# Nanobody binders for the HIRAN domain-containing protein from Clostridium

## The site and its chemical problem

The target was the HIRAN domain-containing protein from Clostridium, and the binder was a nanobody. The site is chemically mixed. Valine, proline and leucine side chains form a greasy patch, while acidic and basic residues sit around it, and exposed strand and loop backbone offers hydrogen bonds. A binder has to cover the patch without leaving polar groups unsatisfied. No laboratory measurements went into this page: structures and binding effects alike are computational predictions.

Target sequence: MKDNVIIIGYKDTEFENDKKEKISLIKVSYLTKNNGEAIGYLPSQTTFKDLDKQRILQSLDCVPGLFEAEYGVVPGKNNKPELKVISFNFVKPIQISSLFESK

Starting nanobody: EVQLVESGGGLVQAGGSLRLSCAASGFISSKSLTTWYRQAPGKEREWVAAILGSGGTLYADSVKGRFTISRDNSKNTVYLQMNSLKPEDTAVYYCNVDILGSGGYVETYWGQGTQVTVSS

Numbering runs sequentially along each chain, so it does not follow antibody schemes. In the starting model, the binder's Leu33, Leu52 and Leu58 covered the target's Val73, Pro81 and Leu83. Lys31 paired with the target's Asp3, and the CDR3 residues Ser102 and Gly103 hydrogen-bonded around the target's Glu37, Leu42 and Ser44. This was the first baseline.

## CDR1 over Met1, Asp3 and the valine-proline patch

The first candidate put isoleucine in place of Lys31 and alanine in place of Leu33. The pair was predicted to be a large loss for binding. In the baseline, Lys31 packed against the target's Met1 and Tyr71 and formed a salt bridge with Asp3, while Leu33 lay on Val73, Pro81, Glu82 and Leu83. The model of the variant was too uncertain to show new contacts. A likely reason is that isoleucine cannot pair with an acid and alanine covers less greasy surface. The baseline stayed.

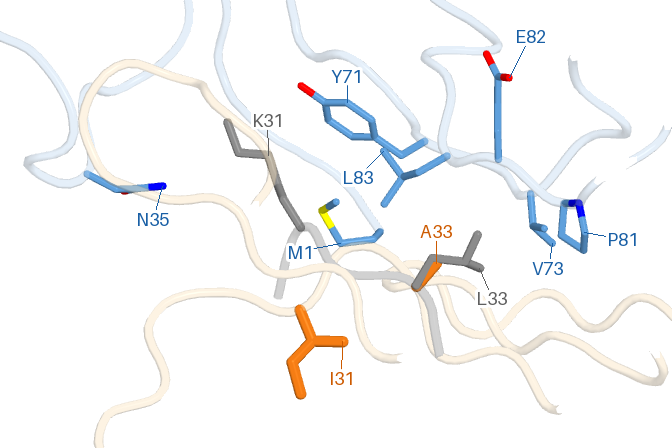
Isoleucine in place of Lys31 and alanine in place of Leu33, laid onto the earlier design's pose, with the old side chains gray, the new ones orange and the target's Met1, Asn35, Tyr71, Val73, Pro81, Glu82 and Leu83 blue. In every panel, a dashed line is a polar contact in that particular model; the text goes by what most predictions agree on, which may be fewer bonds.

The next candidate combined phenylalanine in place of Leu33 with alanine in place of Gly56. Due to these swaps, the interaction was predicted to be severely undermined. Leu33 had its four-residue contact on the patch, whereas Gly56, in CDR2, only grazed the target's Val73. No reliable model of the new contacts emerged. Phenylalanine is also greasy, so bulk may have been the difficulty at 33, but the pair does not separate the two positions. The baseline was kept.

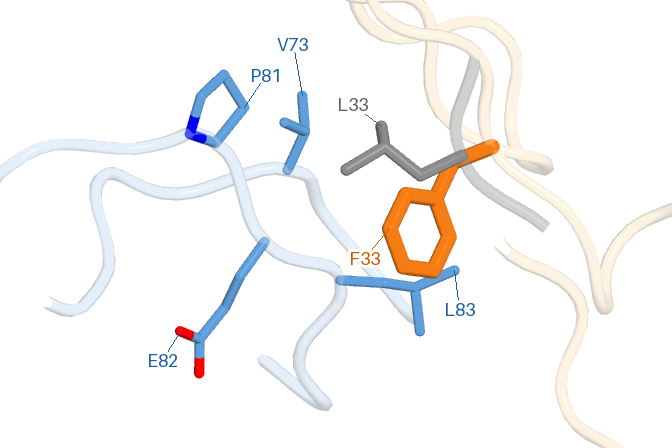
Phenylalanine in place of Leu33, laid onto the earlier design's pose, with the target's Val73, Pro81, Glu82 and Leu83.

Another CDR1 candidate carried isoleucine in place of Lys31 and aspartate in place of Ser32. Looking at this pair, the predicted verdict was strongly unfavorable. The isoleucine again gave up the charge that had faced the target's Asp3. Ser32 had made only a faint contact with the target's Leu83, and the new aspartate's surroundings could not be modelled with confidence. Replacing a positive charge with a negative one nearby probably suited this acidic corner poorly. The baseline did not change.

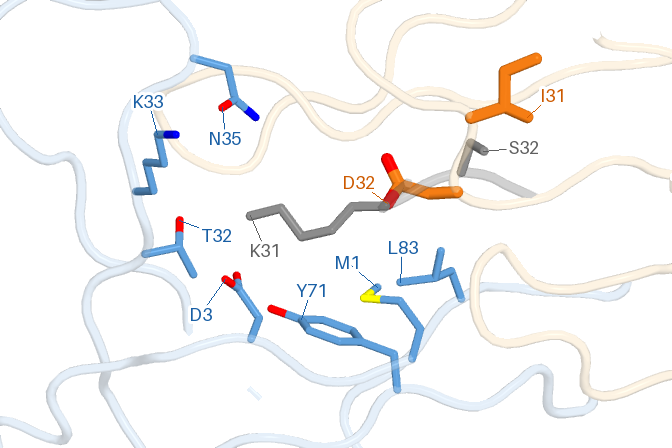
Isoleucine in place of Lys31 and aspartate in place of Ser32, laid onto the earlier design's pose, with the target's Met1, Asp3, Thr32, Lys33, Asn35, Tyr71 and Leu83.

## CDR3 beside Tyr71 and Glu37

This candidate placed glycine at two CDR3 positions, in place of Leu100 and of Ser102. It was predicted to be a large loss for binding. Leu100 had packed on the target's Tyr71, and Ser102 had hydrogen-bonded to Glu37 through both its backbone and its side chain. The variant's own contacts remained unresolved. Glycine has no side chain to supply either the greasy contact or the side-chain hydrogen bond, which plausibly explains the drop. The baseline stood.

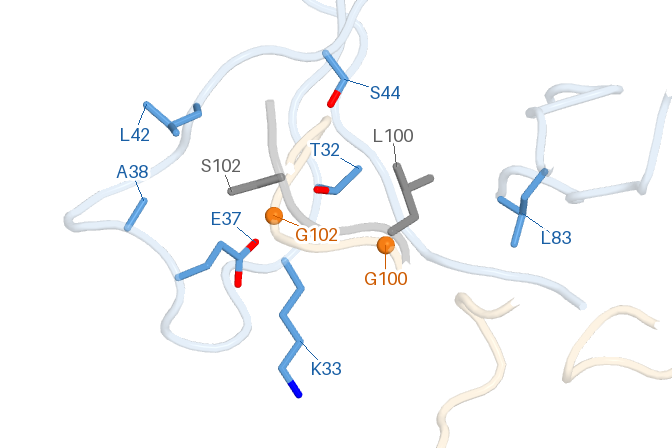
Glycine in place of Ser102 and of Leu100, laid onto the earlier design's pose, with the target's Thr32, Lys33, Glu37, Ala38, Leu42, Ser44 and Leu83.

Next came threonine in place of Ser32 together with asparagine in place of Thr57. Due to these swaps, the interaction was predicted to be essentially undisturbed. Thr32 lost the faint touch on the target's Leu83, and Asn57 grazed Val73 just as Thr57 had. Elsewhere, the side chain of Ser102 exchanged its hydrogen bond to the target's Glu37 for one to the backbone of Leu42. Both swaps kept small, uncharged polar residues at the margin, which fits the flat result. Neither was carried forward.

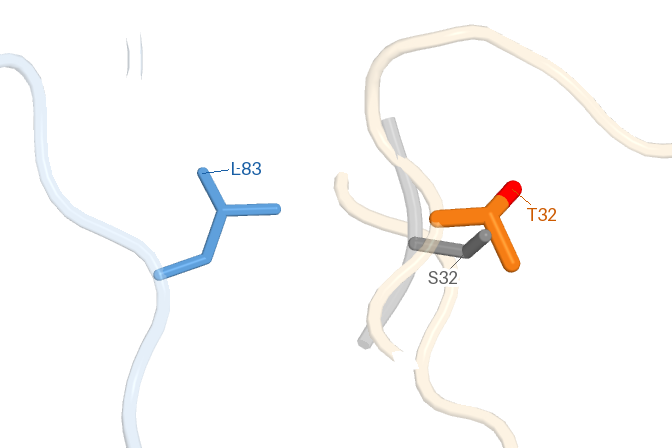
Threonine in place of Ser32, with the target's Leu83.

The following candidate had arginine in place of Gly53, in CDR2, and lysine in place of Gly101, in CDR3. Looking at the pair, the predicted verdict was favorable, a plain improvement. Arg53 made no steady contact with the target, as had been true of Gly53. Lys101 packed on the target's Glu37, which Gly101 had only brushed. Opposite charges offer a reasonable explanation at 101, although the pair did not isolate it. Both swaps entered the new baseline.

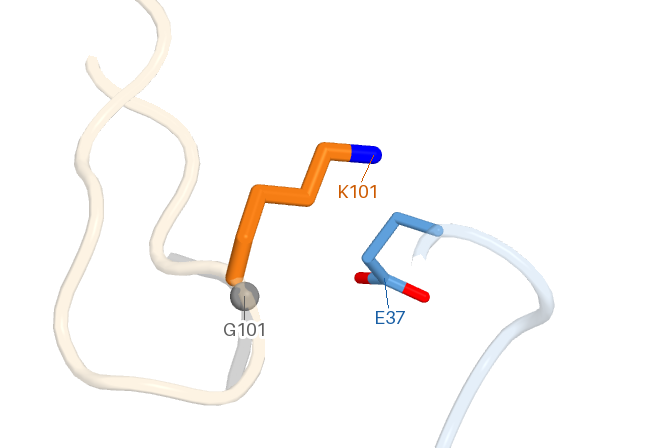
Lysine in place of Gly101, with the target's Glu37.

## CDR1 and CDR2 across Val73 and Pro81

From the new baseline, lysine was tried in place of Leu33 with asparagine in place of Gly56. The pair was predicted to be a large loss for binding. Leu33 still covered the target's Val73, Pro81, Glu82 and Leu83, and Gly56 still just reached Val73. The variant gave no dependable picture of its contacts. Glu82 might seem to invite a lysine, but the charge would also have had to sit among greasy side chains, a likely cost. The baseline was retained.

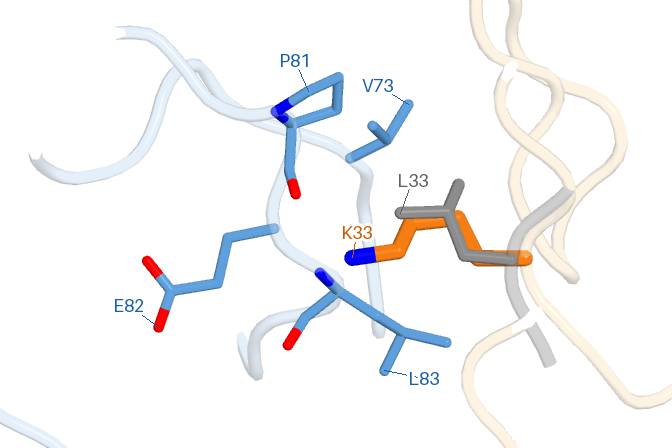
Lysine in place of Leu33, laid onto the earlier design's pose, with the target's Val73, Pro81, Glu82 and Leu83.

Tyrosine in place of Leu58 was then paired with arginine in place of Gly103. Due to these swaps, the interaction was predicted to be severely undermined. Leu58, in CDR2, had packed on the target's Val73, Val74, Pro75 and Pro81. Gly103, in CDR3, had made backbone hydrogen bonds to Leu42 and Ser44. Where the new residues settled was unclear. Both were much larger than what they replaced, so crowding is a fair suspicion at either position. The baseline remained.

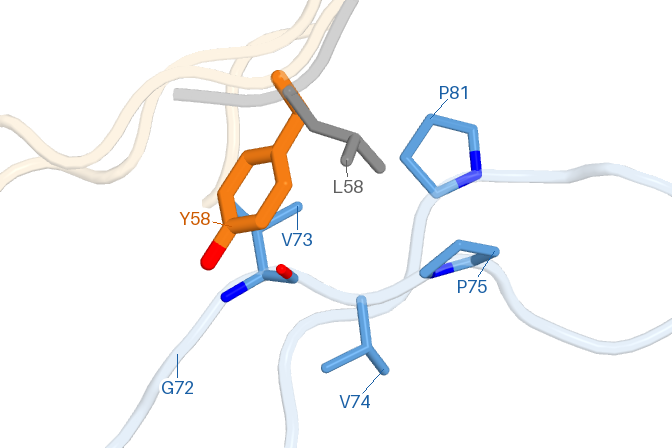
Tyrosine in place of Leu58, laid onto the earlier design's pose, with the target's Gly72, Val73, Val74, Pro75 and Pro81.

A further candidate joined valine in place of Ser30 to tyrosine in place of Ser102. Looking at both, the predicted verdict was strongly unfavorable. Ser30 had lightly touched the target's Met1. In this baseline model, Ser102 made only light contacts, spread over Thr32, Lys33, Asn34, Glu37, Leu42 and Ser44 of the target. The replacements could not be placed with confidence. A small residue with many close neighbors leaves little obvious room for a tyrosine, though that is an inference. Neither swap was kept.

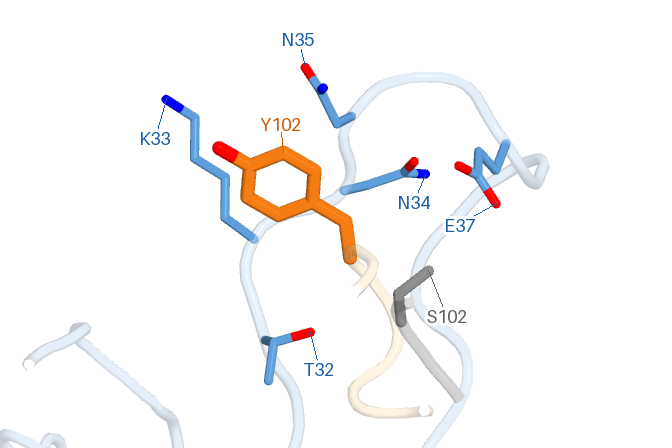
Tyrosine in place of Ser102, with the target's Thr32, Lys33, Asn34, Asn35 and Glu37.

Proline in place of Gly56 and lysine in place of Leu58 formed the next candidate. The pair was predicted to be a large loss for binding. Leu58 had been lying on the target's Val73, Val74, Pro75 and Pro81, while Gly56 had made only a marginal contact with Val73. The modelled pose was again too doubtful to read. A charged lysine is a poor match for two valines and two prolines, which probably contributed. The baseline stayed in place.

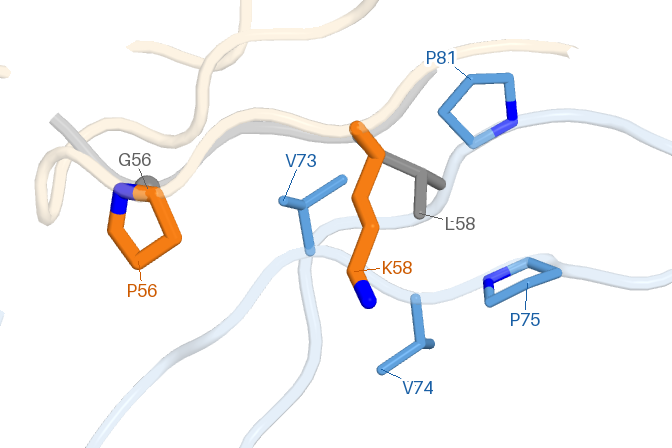
Lysine in place of Leu58 and proline in place of Gly56, laid onto the earlier design's pose, with the target's Val73, Val74, Pro75 and Pro81.

## CDR2 facing Gly72, Val73 and Leu83

Aspartate in place of Leu52, in CDR2, was combined with serine in place of Thr108, near the end of CDR3. Due to these swaps, the interaction was predicted to be greatly reinforced. Leu52 had packed on the target's Gly72, Val73 and Leu83. Asp52 kept its contact with Val73 and added a side-chain hydrogen bond to that residue's backbone. Several greasy contacts elsewhere were lost, including that of Leu33 with Leu83. Satisfying exposed backbone may have outweighed them. Position 108 made no steady contact before or after. Both swaps joined the baseline.

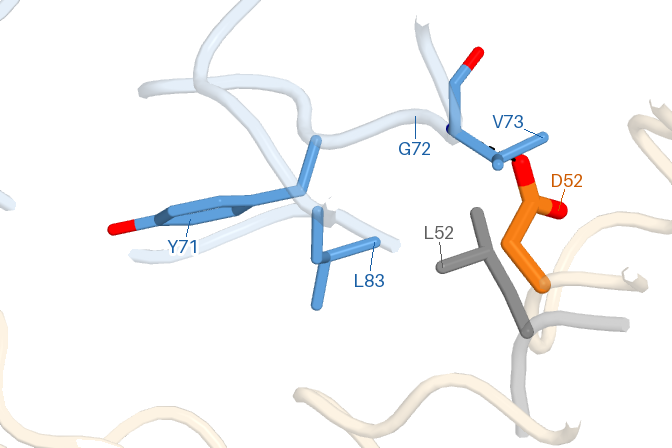
Aspartate in place of Leu52, with the target's Tyr71, Gly72, Val73 and Leu83.

The next candidate used valine in place of Leu58 and methionine in place of Leu100. Looking at the pair, the predicted verdict was unfavorable, by a plain but not large margin. Val58 still packed on the target's Val73 and Pro81 but lost Pro75. Met100 kept Tyr71 and added Leu83. The shorter valine covering less of the patch is a plausible cause, though the methionine was not tested separately. The baseline was unchanged.

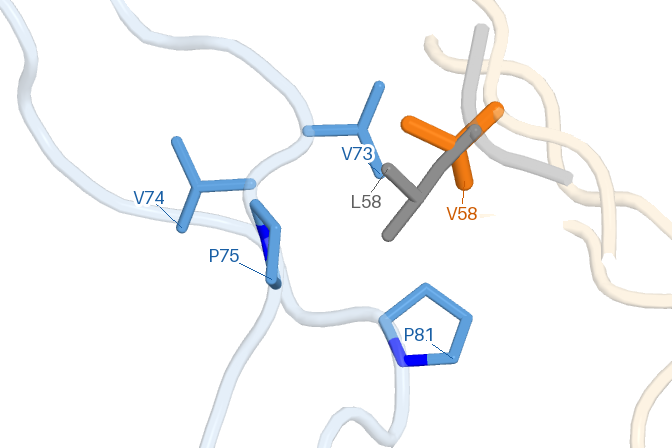
Valine in place of Leu58, with the target's Val73, Val74, Pro75 and Pro81.

Methionine in place of Ser32 was then tried with tyrosine in place of Gly56. The pair was predicted to be a large loss for binding. Met32 touched the target's Leu83 as lightly as Ser32 had. Tyr56 gained a hydrogen bond to the target's Glu70 and packed on Gly72 and Ile86, yet Asp52 lost both its hydrogen bond and its packing at Val73. The bulky tyrosine probably disturbed its neighbor, so its new contacts came at a price. The baseline held.

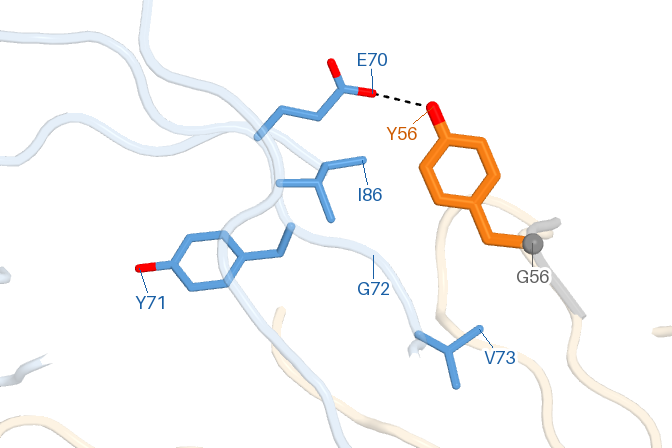
Tyrosine in place of Gly56, with the target's Glu70, Tyr71, Gly72, Val73 and Ile86.

## CDR1 and CDR3 around Asp3, Glu37 and Leu42

This candidate had phenylalanine in place of Lys31 and arginine in place of Ser102. Due to these swaps, the interaction was predicted to be severely undermined. Phe31 still packed on the target's Met1, Asp3 and Tyr71, but the salt bridge to Asp3 was gone. Arg102 formed its own salt bridge with Asp3 and reached Lys33 and Asn35, while Ser102's hydrogen bonds to Glu37 and Gly103's to Leu42 disappeared. The long arginine seems to have displaced the CDR3 contacts. The baseline stayed.

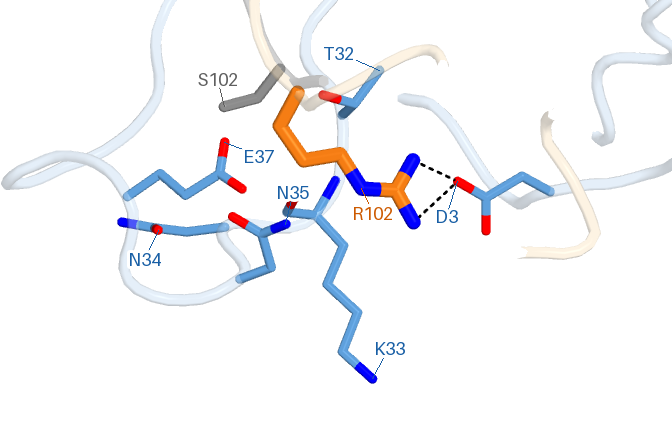
Arginine in place of Ser102, with the target's Asp3, Thr32, Lys33, Asn34, Asn35 and Glu37.

Serine in place of Arg53 was next paired with threonine in place of Ser108. Looking at these swaps, the predicted verdict was neutral. Ser53 only brushed the target's Met1, where Arg53 had made no steady contact, and position 108 stayed clear of the target with either residue. With so little at stake in the interface, a flat result made sense. It also suggested that neither Arg53 nor Ser108 was essential to the earlier gains. The baseline was left alone.

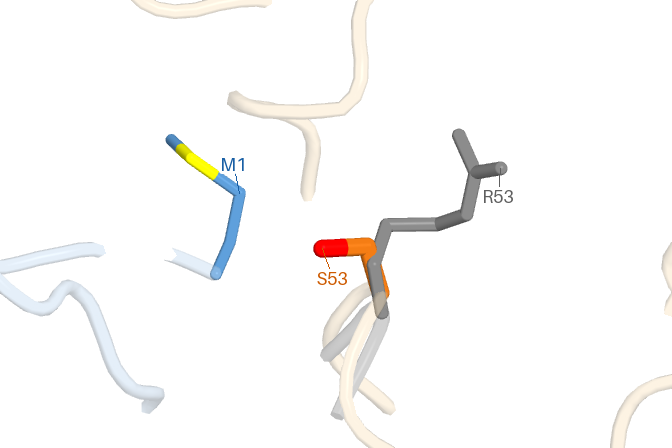
Serine in place of Arg53, with the target's Met1.

Another candidate paired glycine in place of Ser30 with arginine in place of Ser102. It was predicted to be a large loss for binding. Gly30 merely grazed the target's Met1, on which Ser30 had packed. Arg102 hydrogen-bonded to Asn35 but gave up Ser102's bonds to Glu37, and Gly103 again lost its bond to Leu42. As before, a large charged side chain at 102 appears to have cost more than it gained. The baseline was kept.

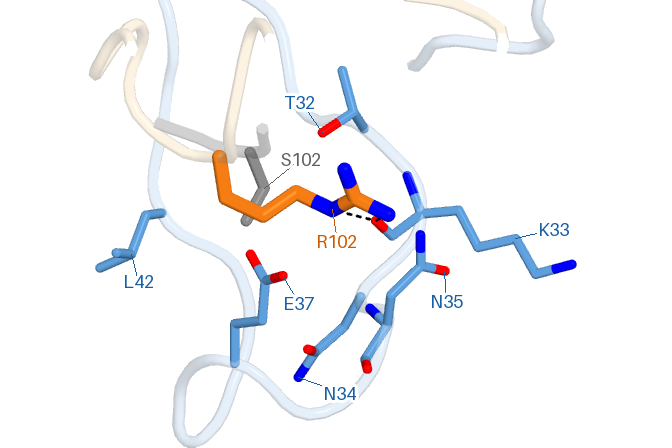
Arginine in place of Ser102, with the target's Thr32, Lys33, Asn34, Asn35, Glu37 and Leu42.

The next candidate set valine in place of Asp52 and threonine in place of Lys101. Due to these swaps, the interaction was predicted to be severely undermined. Val52 packed on the target's Gly72 and Leu83, but the hydrogen bond to Val73's backbone was lost, since valine's side chain cannot form one. Thr101 still packed on Glu37, though without lysine's positive charge. The missing hydrogen bond is the clearer explanation, but the two swaps were not separated. The baseline survived.

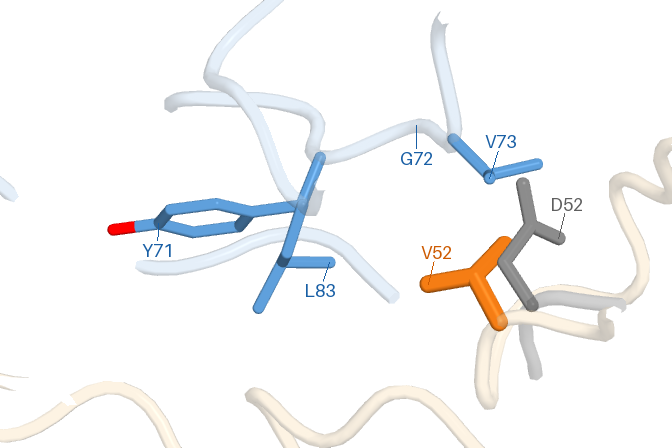
Valine in place of Asp52, with the target's Tyr71, Gly72, Val73 and Leu83.

## The best design

The overall best was the baseline carrying Arg53, Lys101, Asp52 and Ser108, predicted to be far better than the starting nanobody, with a confidently modelled interface.

Final nanobody: EVQLVESGGGLVQAGGSLRLSCAASGFISSKSLTTWYRQAPGKEREWVAAIDRSGGTLYADSVKGRFTISRDNSKNTVYLQMNSLKPEDTAVYYCNVDILKSGGYVESYWGQGTQVTVSS

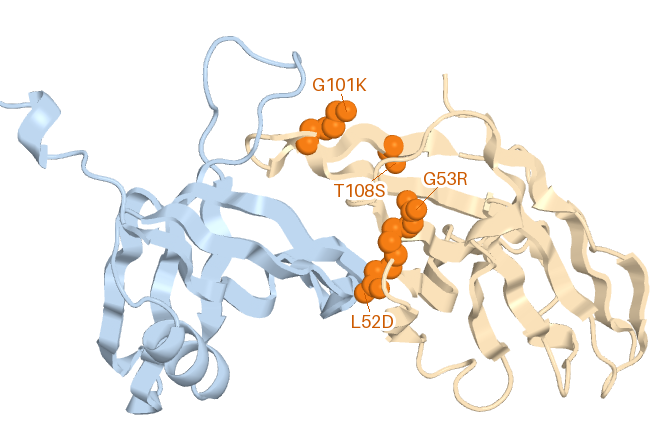
The whole final complex, with the target pale blue, the binder pale orange and the side chains that differ from the start shown as orange spheres.

## What this target wants from a binder

The predictions favor a greasy core with polar contacts around it. Leucine suited binder positions 33 and 58, over the target's Val73 and Pro81. Every replacement tried there came with a lower prediction, and valine at 58 fell least. Leu100 against Tyr71 also looked worth keeping, though its swaps were always paired.

At position 52, the predictions favor aspartate, whose side chain can hydrogen-bond to Val73's backbone. The gain on introducing it and the loss on replacing it agree, although each came with a partner swap. Lys31 is favored for its salt bridge with Asp3, as both greasy substitutes appeared in much poorer candidates.

In CDR3, position 102 called for a small polar residue: glycine, tyrosine and arginine all accompanied large losses. Gly103 is best left alone, given its backbone bonds and the one poor result with arginine. Lysine at 101 is a sensible partner for Glu37, but its own contribution remains unproven.

Gly56 is also best preserved, since alanine, asparagine, proline and tyrosine all featured in large losses, though never alone. Ser30 deserves similar caution. Positions 53 and 108 appeared tolerant, as did 32 and 57 toward small polar residues. Above all, the predictions warn against bulk or charge that wins a new contact by disrupting Asp52 or the CDR3 hydrogen bonds.